Designing a minibinder against a YdcF family protein

The surface that the binder covers on this target, a YdcF family protein from Myxococcota, is made of a helix, a short strand, neighbouring loops and the C-terminal tail. It offers a hydrophobic patch bordered by many arginines. All structures and binding effects described here are model predictions, and experiments might show something different.

Target sequence: MSRAMGVCVLGCRAGSAALARRAHAASAAFVARGASLAVACGGRAWGGCVEADEIARMMRDDGVPASAIVRERCSLDTRDNARFAAALLARRGVSRVLVVTCTWHLPRAVRLFRATGLEVEGCAVDPPSPTPLQKAYWRGREWISSMNEARKPVRIL

Starting binder sequence, 65 residues: MKEKKKKKKITKRLRELYKYFDDDDPNPNELFEILVEFYARDYGVSKDFALKILIEVKKEFRKKK

Here is the predicted structure of the unmutated complex.
């Protein structure tokens, strides 16, 4: 296996504090791990701002070389994040990845990324002090997303 | 699923993505290849069928600009 590592940052609402936390954590991990490639993932737009574009901008502002950042602007769910990122990584000879997202989402994201054949580590990024109601809401959303994604196989190119 | 229905679904998804495609993206062809491959698999259509739809959608947004 290649020793080269990629960092894949999963998108959420553009302009949110959550997206900023993910982008900055990914920049720190990129440096700390000596990564060669960052994939900014997410094709949804919020007020005309595409998730992947905002992630890439914040990582560049943090000093990650623009040449190391690939914008994955085509995914509309986590299944697409995994399979499109895997295709982009494979084209660059990278088979090992750190997946950056929030704690409640991370187990499903890691599972989906591993299903593409990648060697995967997780990096959880949390908001401060979530309430019990917020936790219940996030678990319900995650359960529904898991049911929908179980109907679609994940395949690498 | 009928071919007309498949075309309608693929078109809808591509329109959602293409609203914000930047033609100056340094890797536009790479992303298009990935989309065509996976959407052809998802909907059980040929790559040529999916590519034709992508080209049609791209023309819609180029005409605006």
């Amino acid at each position: 296996m290649s020793r080269a590592m990629g960092v894949c940052v999963l998108g959420c609402r553009a302009g949110s504090a959550a997206l900023a936390r993910r982008a900055h954590a990914a920049s720190a991990a990129f440096v700390a791990r000596g990564a060669s490639l960052a994939v900014a993932c997410g094709g949804r737009a919020w007020g005309g701002c595409v998730e992947a574009d905002e992630i890439a901008r914040m990582m560049r502002d943090d000093g990650v070389p623009a040449s190391a950042i690939v914008r994955e602007r085509c995914s509309l769910d986590t299944r697409d994040n995994a399979r499109f990122a895997a295709a982009l990584l494979a084209r660059r000879g990278v088979s090992r990845v750190l997946v950056v997202t929030c704690t409640w989402h991370l187990p499903r994201a890691v599972r989906l990324f591993r299903a593409t054949g990648l060697e995967v580590e997780g990096c959880a990024v949390d908001p401060p002090s979530p309430t019990p109601l917020q936790k219940a809401y996030w678990r319900g959303r995650e359960w529904i997303s898991s049911m929908n994604e179980a109907r679609k196989p994940v395949r690498i190119l | 699923m009928k071919e007309k229905k498949k075309k309608k679904k693929i078109t809808k998804r591509l329109r959602e993505l293409y609203k914000y495609f930047d033609d100056d993206d340094p890797n536009p062809n790479e992303l298009f290849e990935i989309l065509v491959e996976f959407y052809a698999r998802d909907y059980g259509v040929s790559k040529d069928f999916a590519l034709k739809i992508l080209i049609e959608v791209k023309k819609e947004f180029r005409k605006k600009k």

The binder's second helix supplies most of the starting interface. Its L31, I34, L35 and F38 lie against the patch around target C74, F84 and L88, while its E30, E33 and D42 pair with target arginines. The first helix and the following loop add further contacts. Each round makes substitutions in the parent, meaning the best design so far, and is judged against it.

1. For binding to the target, D42N is predicted to be highly detrimental. In the parent, D42 on the second helix forms salt bridges with target R79 and R83. Asparagine has nearly the same shape but no charge, and the variant cannot be placed reliably on the target, which suggests that the charge matters.

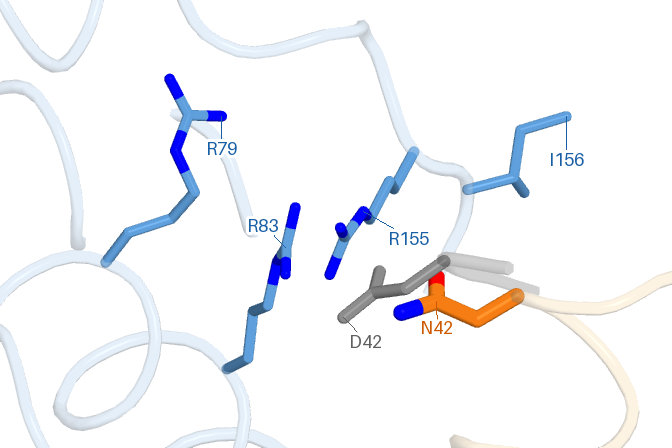
D42N near target R79, R83, R155 and I156, with the old side chain gray, the new one orange and target residues blue. The close-ups each come from a single predicted structure, whose polar contacts are dashed; the discussion ignores those that don't recur across predictions.

2. The F38E variant is predicted to be a far weaker binder than the parent. Binder F38, on the second helix, rests against target R83, F84 and L157; with glutamate there, no convincing complex emerges. Although the target is rich in arginine, a carboxylate is probably costly to bury at this largely nonpolar spot.

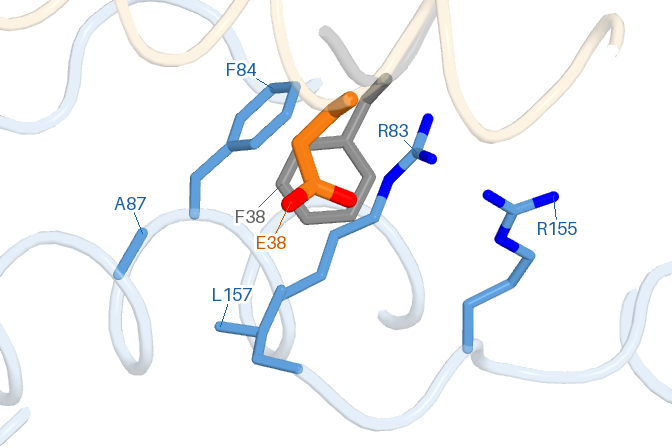
F38E beside target R83, F84, A87, R155 and L157.

3. For the R13Y variant, we'd expect binding on par with the parent's. Binder R13, on the first helix, contacts target L76 and forms salt bridges with D77 and D80, but also sits near the target's positive K152. Tyrosine only grazes L76. Relief from repulsion may offset the lost bridges, or they may simply contribute little. The parent keeps R13.

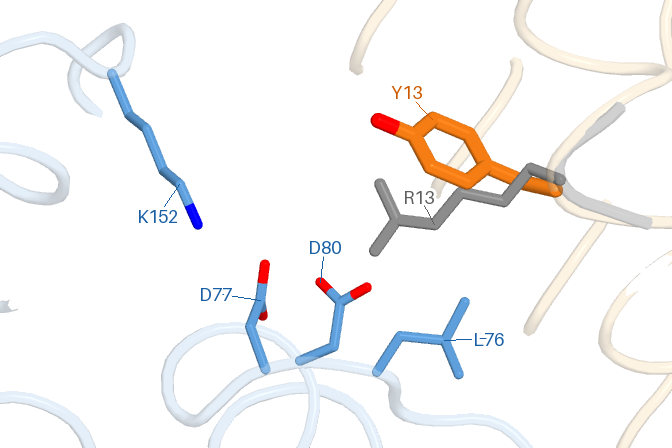
R13Y with target L76, D77, D80 and K152.

4. D42T is modelled as highly detrimental to binding. Threonine can form hydrogen bonds, but it cannot reproduce the salt bridges to target R79 and R83, and the binder's placement becomes uncertain. Polarity alone seems insufficient here.

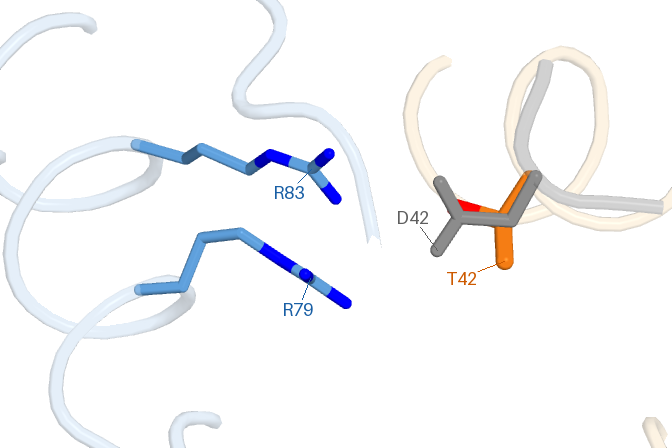
D42T next to target R79 and R83.

5. The D42P variant is computed to be a much weaker binder than the parent. No dependable binding mode remains. Proline removes the charge that pairs with target R79 and R83 and, lacking a backbone NH, may also disturb the binder's helix.

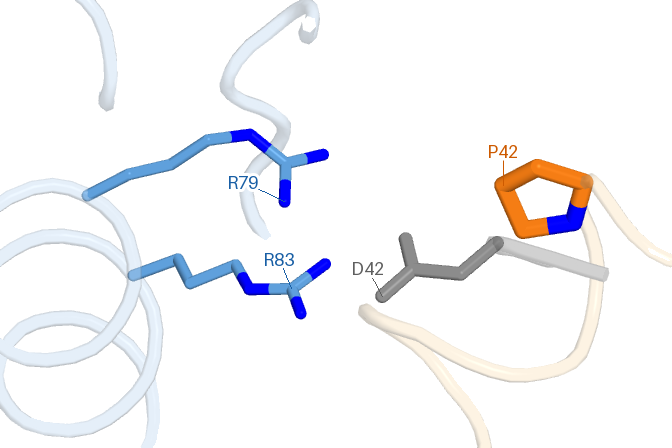
D42P laid onto the parent's pose, with target R79 and R83.

6. For the D42F variant, we'd expect binding to be far weaker than the parent's. An aromatic ring can in principle stack against arginines such as target R79 and R83, yet this variant also lacks a well-defined complex. Four chemically different replacements fare alike, pointing to the missing carboxylate as the common cause.

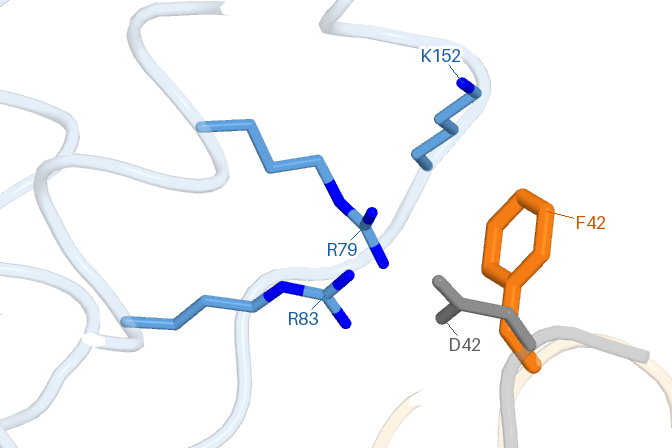
D42F laid onto the parent's pose, with target R79, R83 and K152.

7. For binding, P26L/E30D is predicted to be strongly detrimental. Binder P26, at the start of the second helix, only brushes target R71, whereas E30 lies against target L88 and R91 and forms salt bridges with R91 and R92. The variant cannot be positioned with confidence. Aspartate may be too short for those contacts, or losing proline may alter the start of the helix; the two effects cannot be separated.

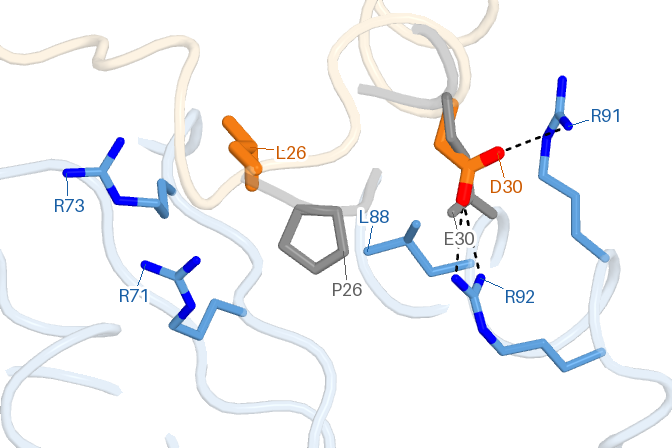
P26L/E30D among target R71, R73, L88, R91 and R92.

8. The F38I variant is predicted to be a weaker binder than the parent. Isoleucine still meets target R83 and F84 but no longer reaches L157. Elsewhere, binder I34 gains contact with target R91, and binder Y20 loses target G48. The penalty is milder than with glutamate, suggesting that hydrophobicity does part of the job and the ring's reach adds to it.

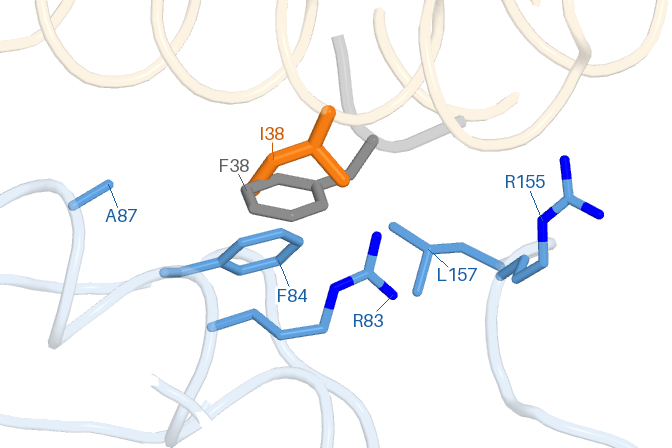
F38I beside target R83, F84, A87, R155 and L157.

9. For the Y20R variant, we'd expect weaker binding than the parent's. Binder Y20, in the loop after the first helix, lies against target A45 and G48, and its backbone hydrogen-bonds to target R73. Arginine makes only glancing contact with target G43, and binder R13 loses its bridge to target D77. The likely cost is that the loop's contacts go with little to replace them.

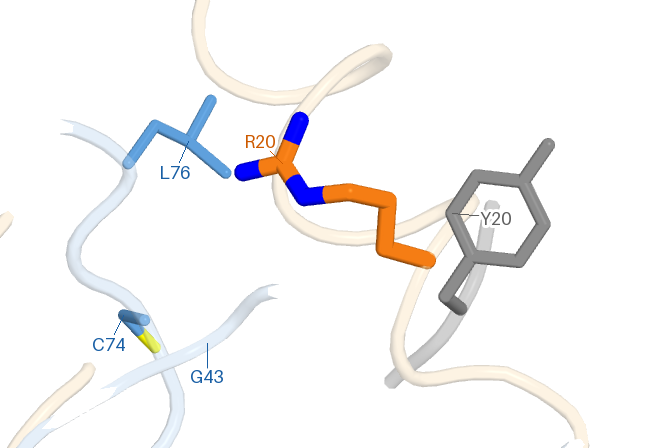
Y20R near target G43, C74 and L76, with the parent laid onto the new pose.

10. For binding to the target, L31R is predicted to be beneficial. Binder L31, on the second helix, touches target C74 and L88. Arginine keeps C74 and lies along target R73, despite the positive charges of that residue and target R71. Binder D22 also gains packing and a salt bridge with R73, and binder I34 reaches target R91. These gains apparently outweigh the repulsion, and the variant becomes the parent.

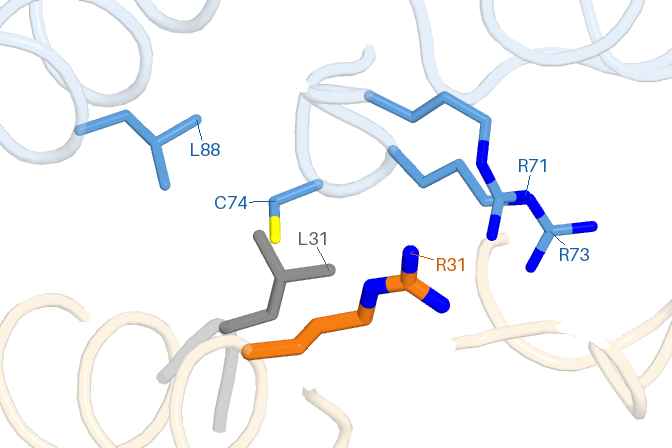
L31R with target R71, R73, C74 and L88.

11. The R41M variant is modelled as a stronger binder than the parent. Binder R41, late in the second helix, hydrogen-bonds to the backbone of target I156. Methionine instead nestles against target R155 and I156 and bonds to R155 through its own backbone, while binder E37 gains contact with target L157. A flexible, uncharged side chain plausibly suits a tail that combines nonpolar residues with an arginine. R41M is carried forward.

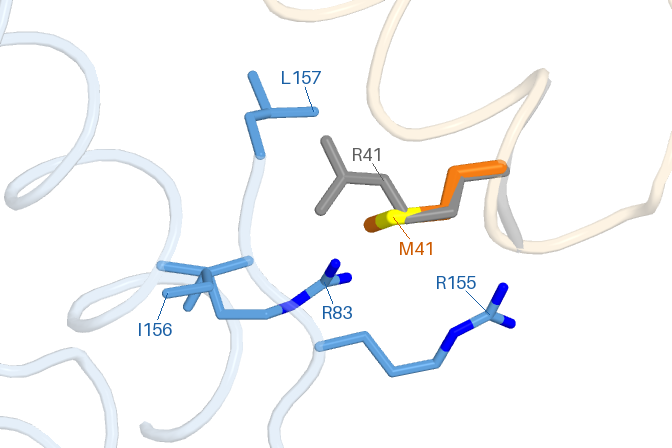
R41M alongside target R83, R155, I156 and L157.

12. For the K5E/Y20G/P28T/R31E variant, we'd expect binding to be stronger than the parent's. On the second helix, E31 replaces a like-charge encounter with a salt bridge to target R73 and a hydrogen bond to its backbone. Binder T28 also hydrogen-bonds to R73, where proline had no lasting contact. G20 gives up the tyrosine's contacts, but binder K19 takes over target A45 and V50. Binder D22 loses its bridges to target R71 and R73, and position 5 in the first helix stays off the interface. The new bonds to R73 are a plausible explanation, though no substitution is tested alone. All four enter the parent.

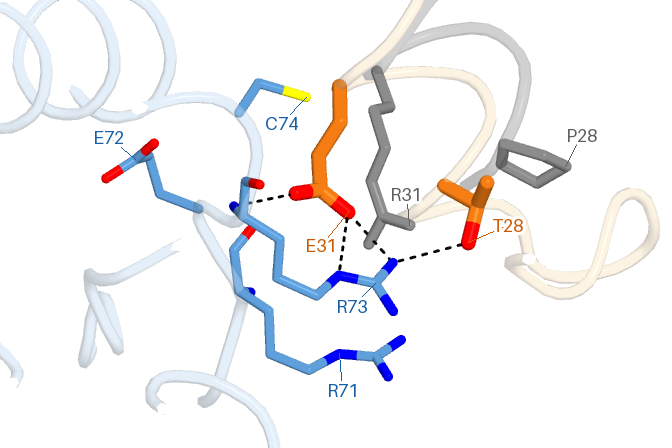
R31E and P28T with target R71, E72, R73 and C74.

13. L35V is predicted to be neutral for binding. Valine at this second-helix position touches target C74 and F84 just as leucine does, and binder K19 adds a hydrogen bond to the backbone of target G43. The patch seems to tolerate a smaller aliphatic group. The parent retains L35.

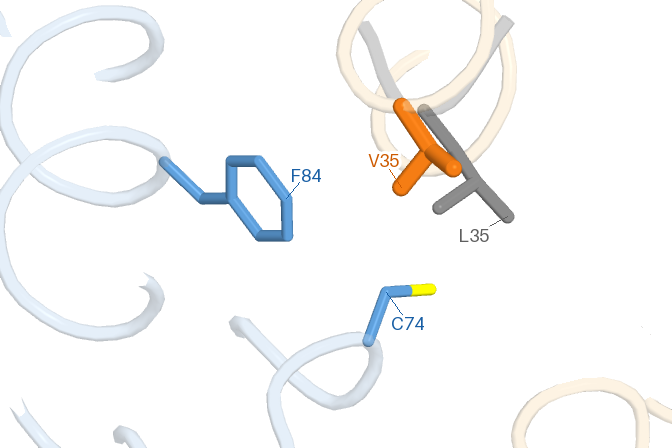
L35V against target C74 and F84.

14. The E31H variant is computed to be a weaker binder than the parent. Histidine contacts target R73 and C74 and hydrogen-bonds to the backbone of R71, but the salt bridge to R73 is gone. Other contacts shift too: binder K19 leaves target A45 and V50, while binder E16 pairs with target R44. The new interactions apparently do not repay those lost.

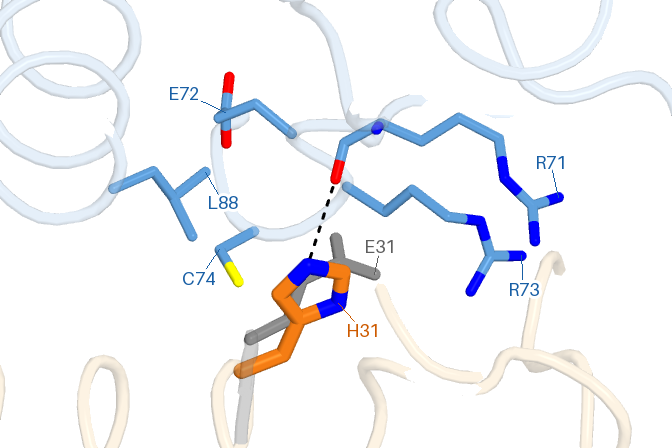
E31H among target R71, E72, R73, C74 and L88.

15. For the E31Q variant, we'd expect binding to be weaker than the parent's. Glutamine hydrogen-bonds to the backbone of target R71 and R73 and touches C74, with the same shifts elsewhere as histidine. Because it matches glutamate in size but forms no salt bridge, it suggests more directly that this parent benefits from a negative charge at position 31.

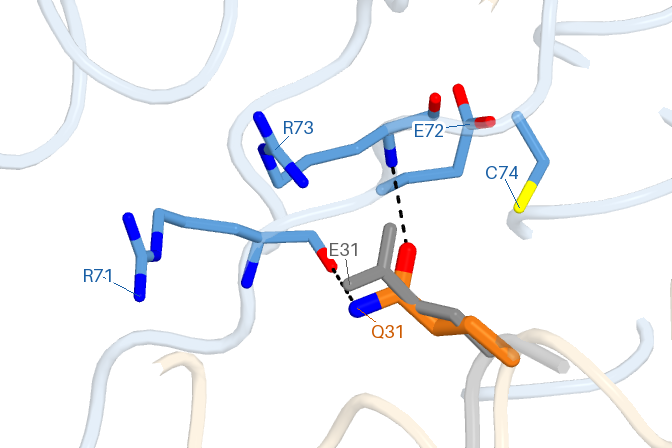
E31Q with target R71, E72, R73 and C74.

16. For binding to the target, T28Q is predicted to be highly detrimental. Threonine's hydrogen bond to target R73 gives way to a marginal contact. Binder L17 also loses target S75, and binder K19 loses target A45 and V50. Glutamine is polar too, so its greater length may be what fits poorly.

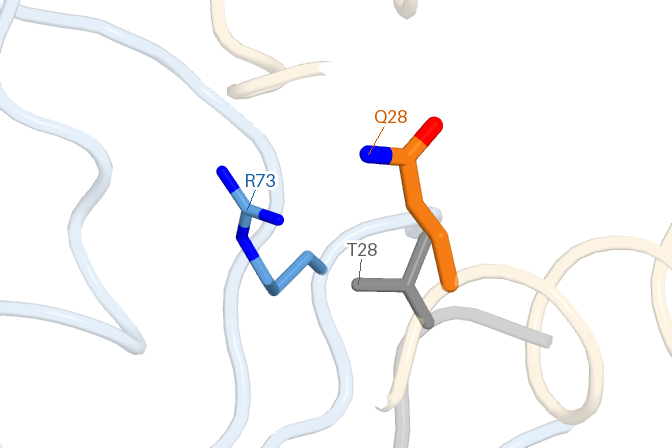
T28Q next to target R73.

17. The L17I/I53L variant is predicted to be a stronger binder than the parent. On the first helix, I17 keeps leucine's contacts with target C74 and L76 but drops S75. Position 53, on the third helix, has no persistent target contact in either form. Binder K19 trades target V50 for R44 and a hydrogen bond to the G43 backbone, while binder R13 loses its bridge to target D80 and approaches target K152. These mixed changes do not clearly explain the gain, and both substitutions are carried forward.

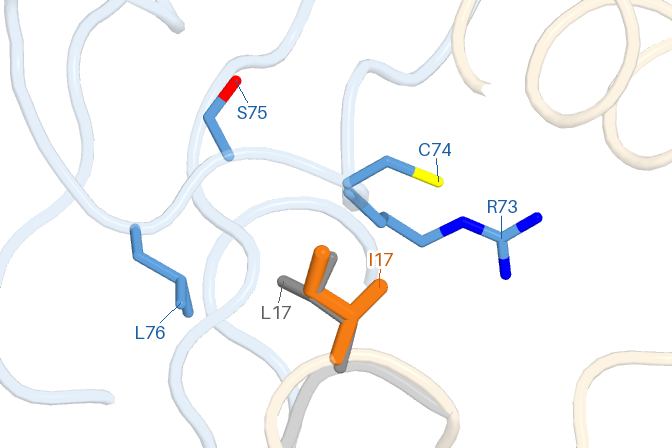
L17I beside target R73, C74, S75 and L76.

18. For the N27L variant, we'd expect weaker binding than the parent's. Binder N27, early in the second helix, lies against target V70 and R71 and hydrogen-bonds to both the backbone and side chain of R71. Leucine's side chain cannot make these bonds and meets target R73 and C74 instead. Binder R13 regains its bridges to target D77 and D80, but binder K19 loses target G43 and R44, and binder D25 nears the like-charged target D53. The amide probably helps hold the binder in place along the strand.

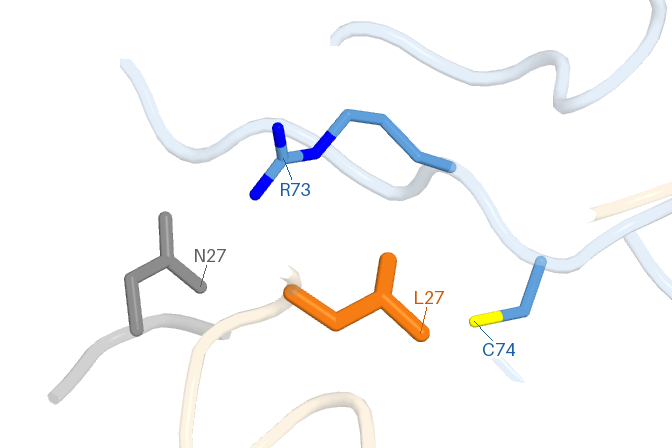
N27L near target R73 and C74, with the parent laid onto the new pose.

19. K59D is modelled as neutral for binding. Neither lysine nor aspartate at this third-helix position makes sustained contact with the target, which probably explains why reversing the charge matters so little. The parent keeps K59.

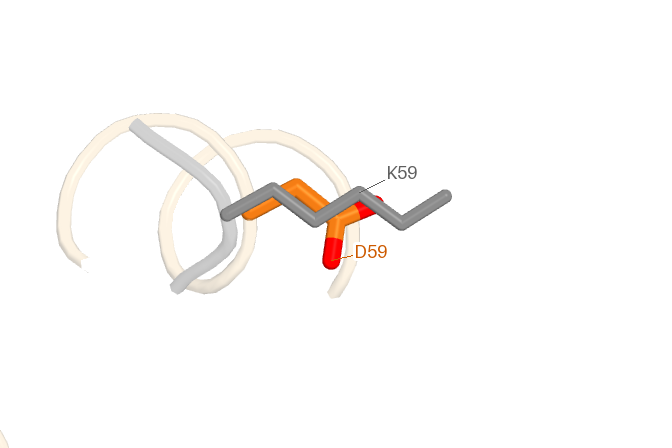
K59D, with no target residue close enough to be drawn.

The best design overall comes from round 17. It carries K5E/L17I/Y20G/P28T/L31E/R41M/I53L relative to the starting binder and is predicted to bind far better, with a confidently modelled interface.

Final binder sequence: MKEKEKKKKITKRLREIYKGFDDDDPNTNEEFEILVEFYAMDYGVSKDFALKLLIEVKKEFRKKK

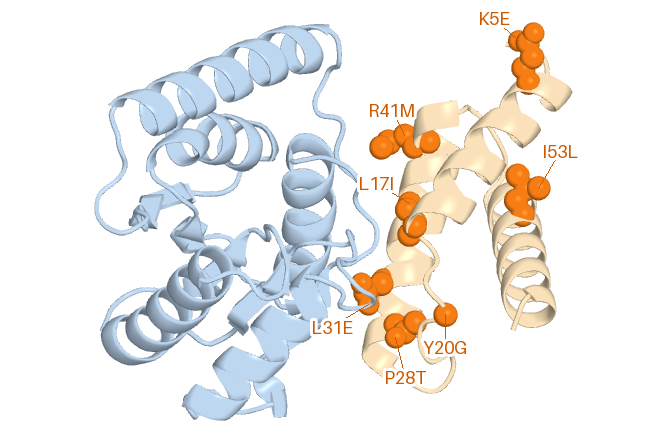
The whole final complex, with the target pale blue, the binder pale orange and side chains that differ from the start as orange spheres.

The predictions favor a binder whose second helix lays a hydrophobic face on the target, with polar anchors at both ends. Binder I34, L35 and F38 cover the area around target F84. Position 38 does best with the large aromatic ring, while 35 accepts leucine or valine. At one end, the predictions call for aspartate at binder position 42, facing target R83, and prefer methionine to arginine at position 41, against the target's tail. At the other, they favor binder N27 bonding to target R71, with the short, polar T28 and acidic E31 of the binder engaging target R73.

The changes to avoid, on these predictions, are neutralizing binder D42 or E31, putting an acid or a smaller side chain at 38, lengthening T28 to glutamine and making N27 nonpolar. P26L/E30D and Y20R are also disfavored, although glycine at 20 is accommodated alongside other substitutions. Binder positions 13 and 59 each tolerate the one replacement tried, and position 13 shows that a modelled salt bridge can sometimes be lost at little predicted cost.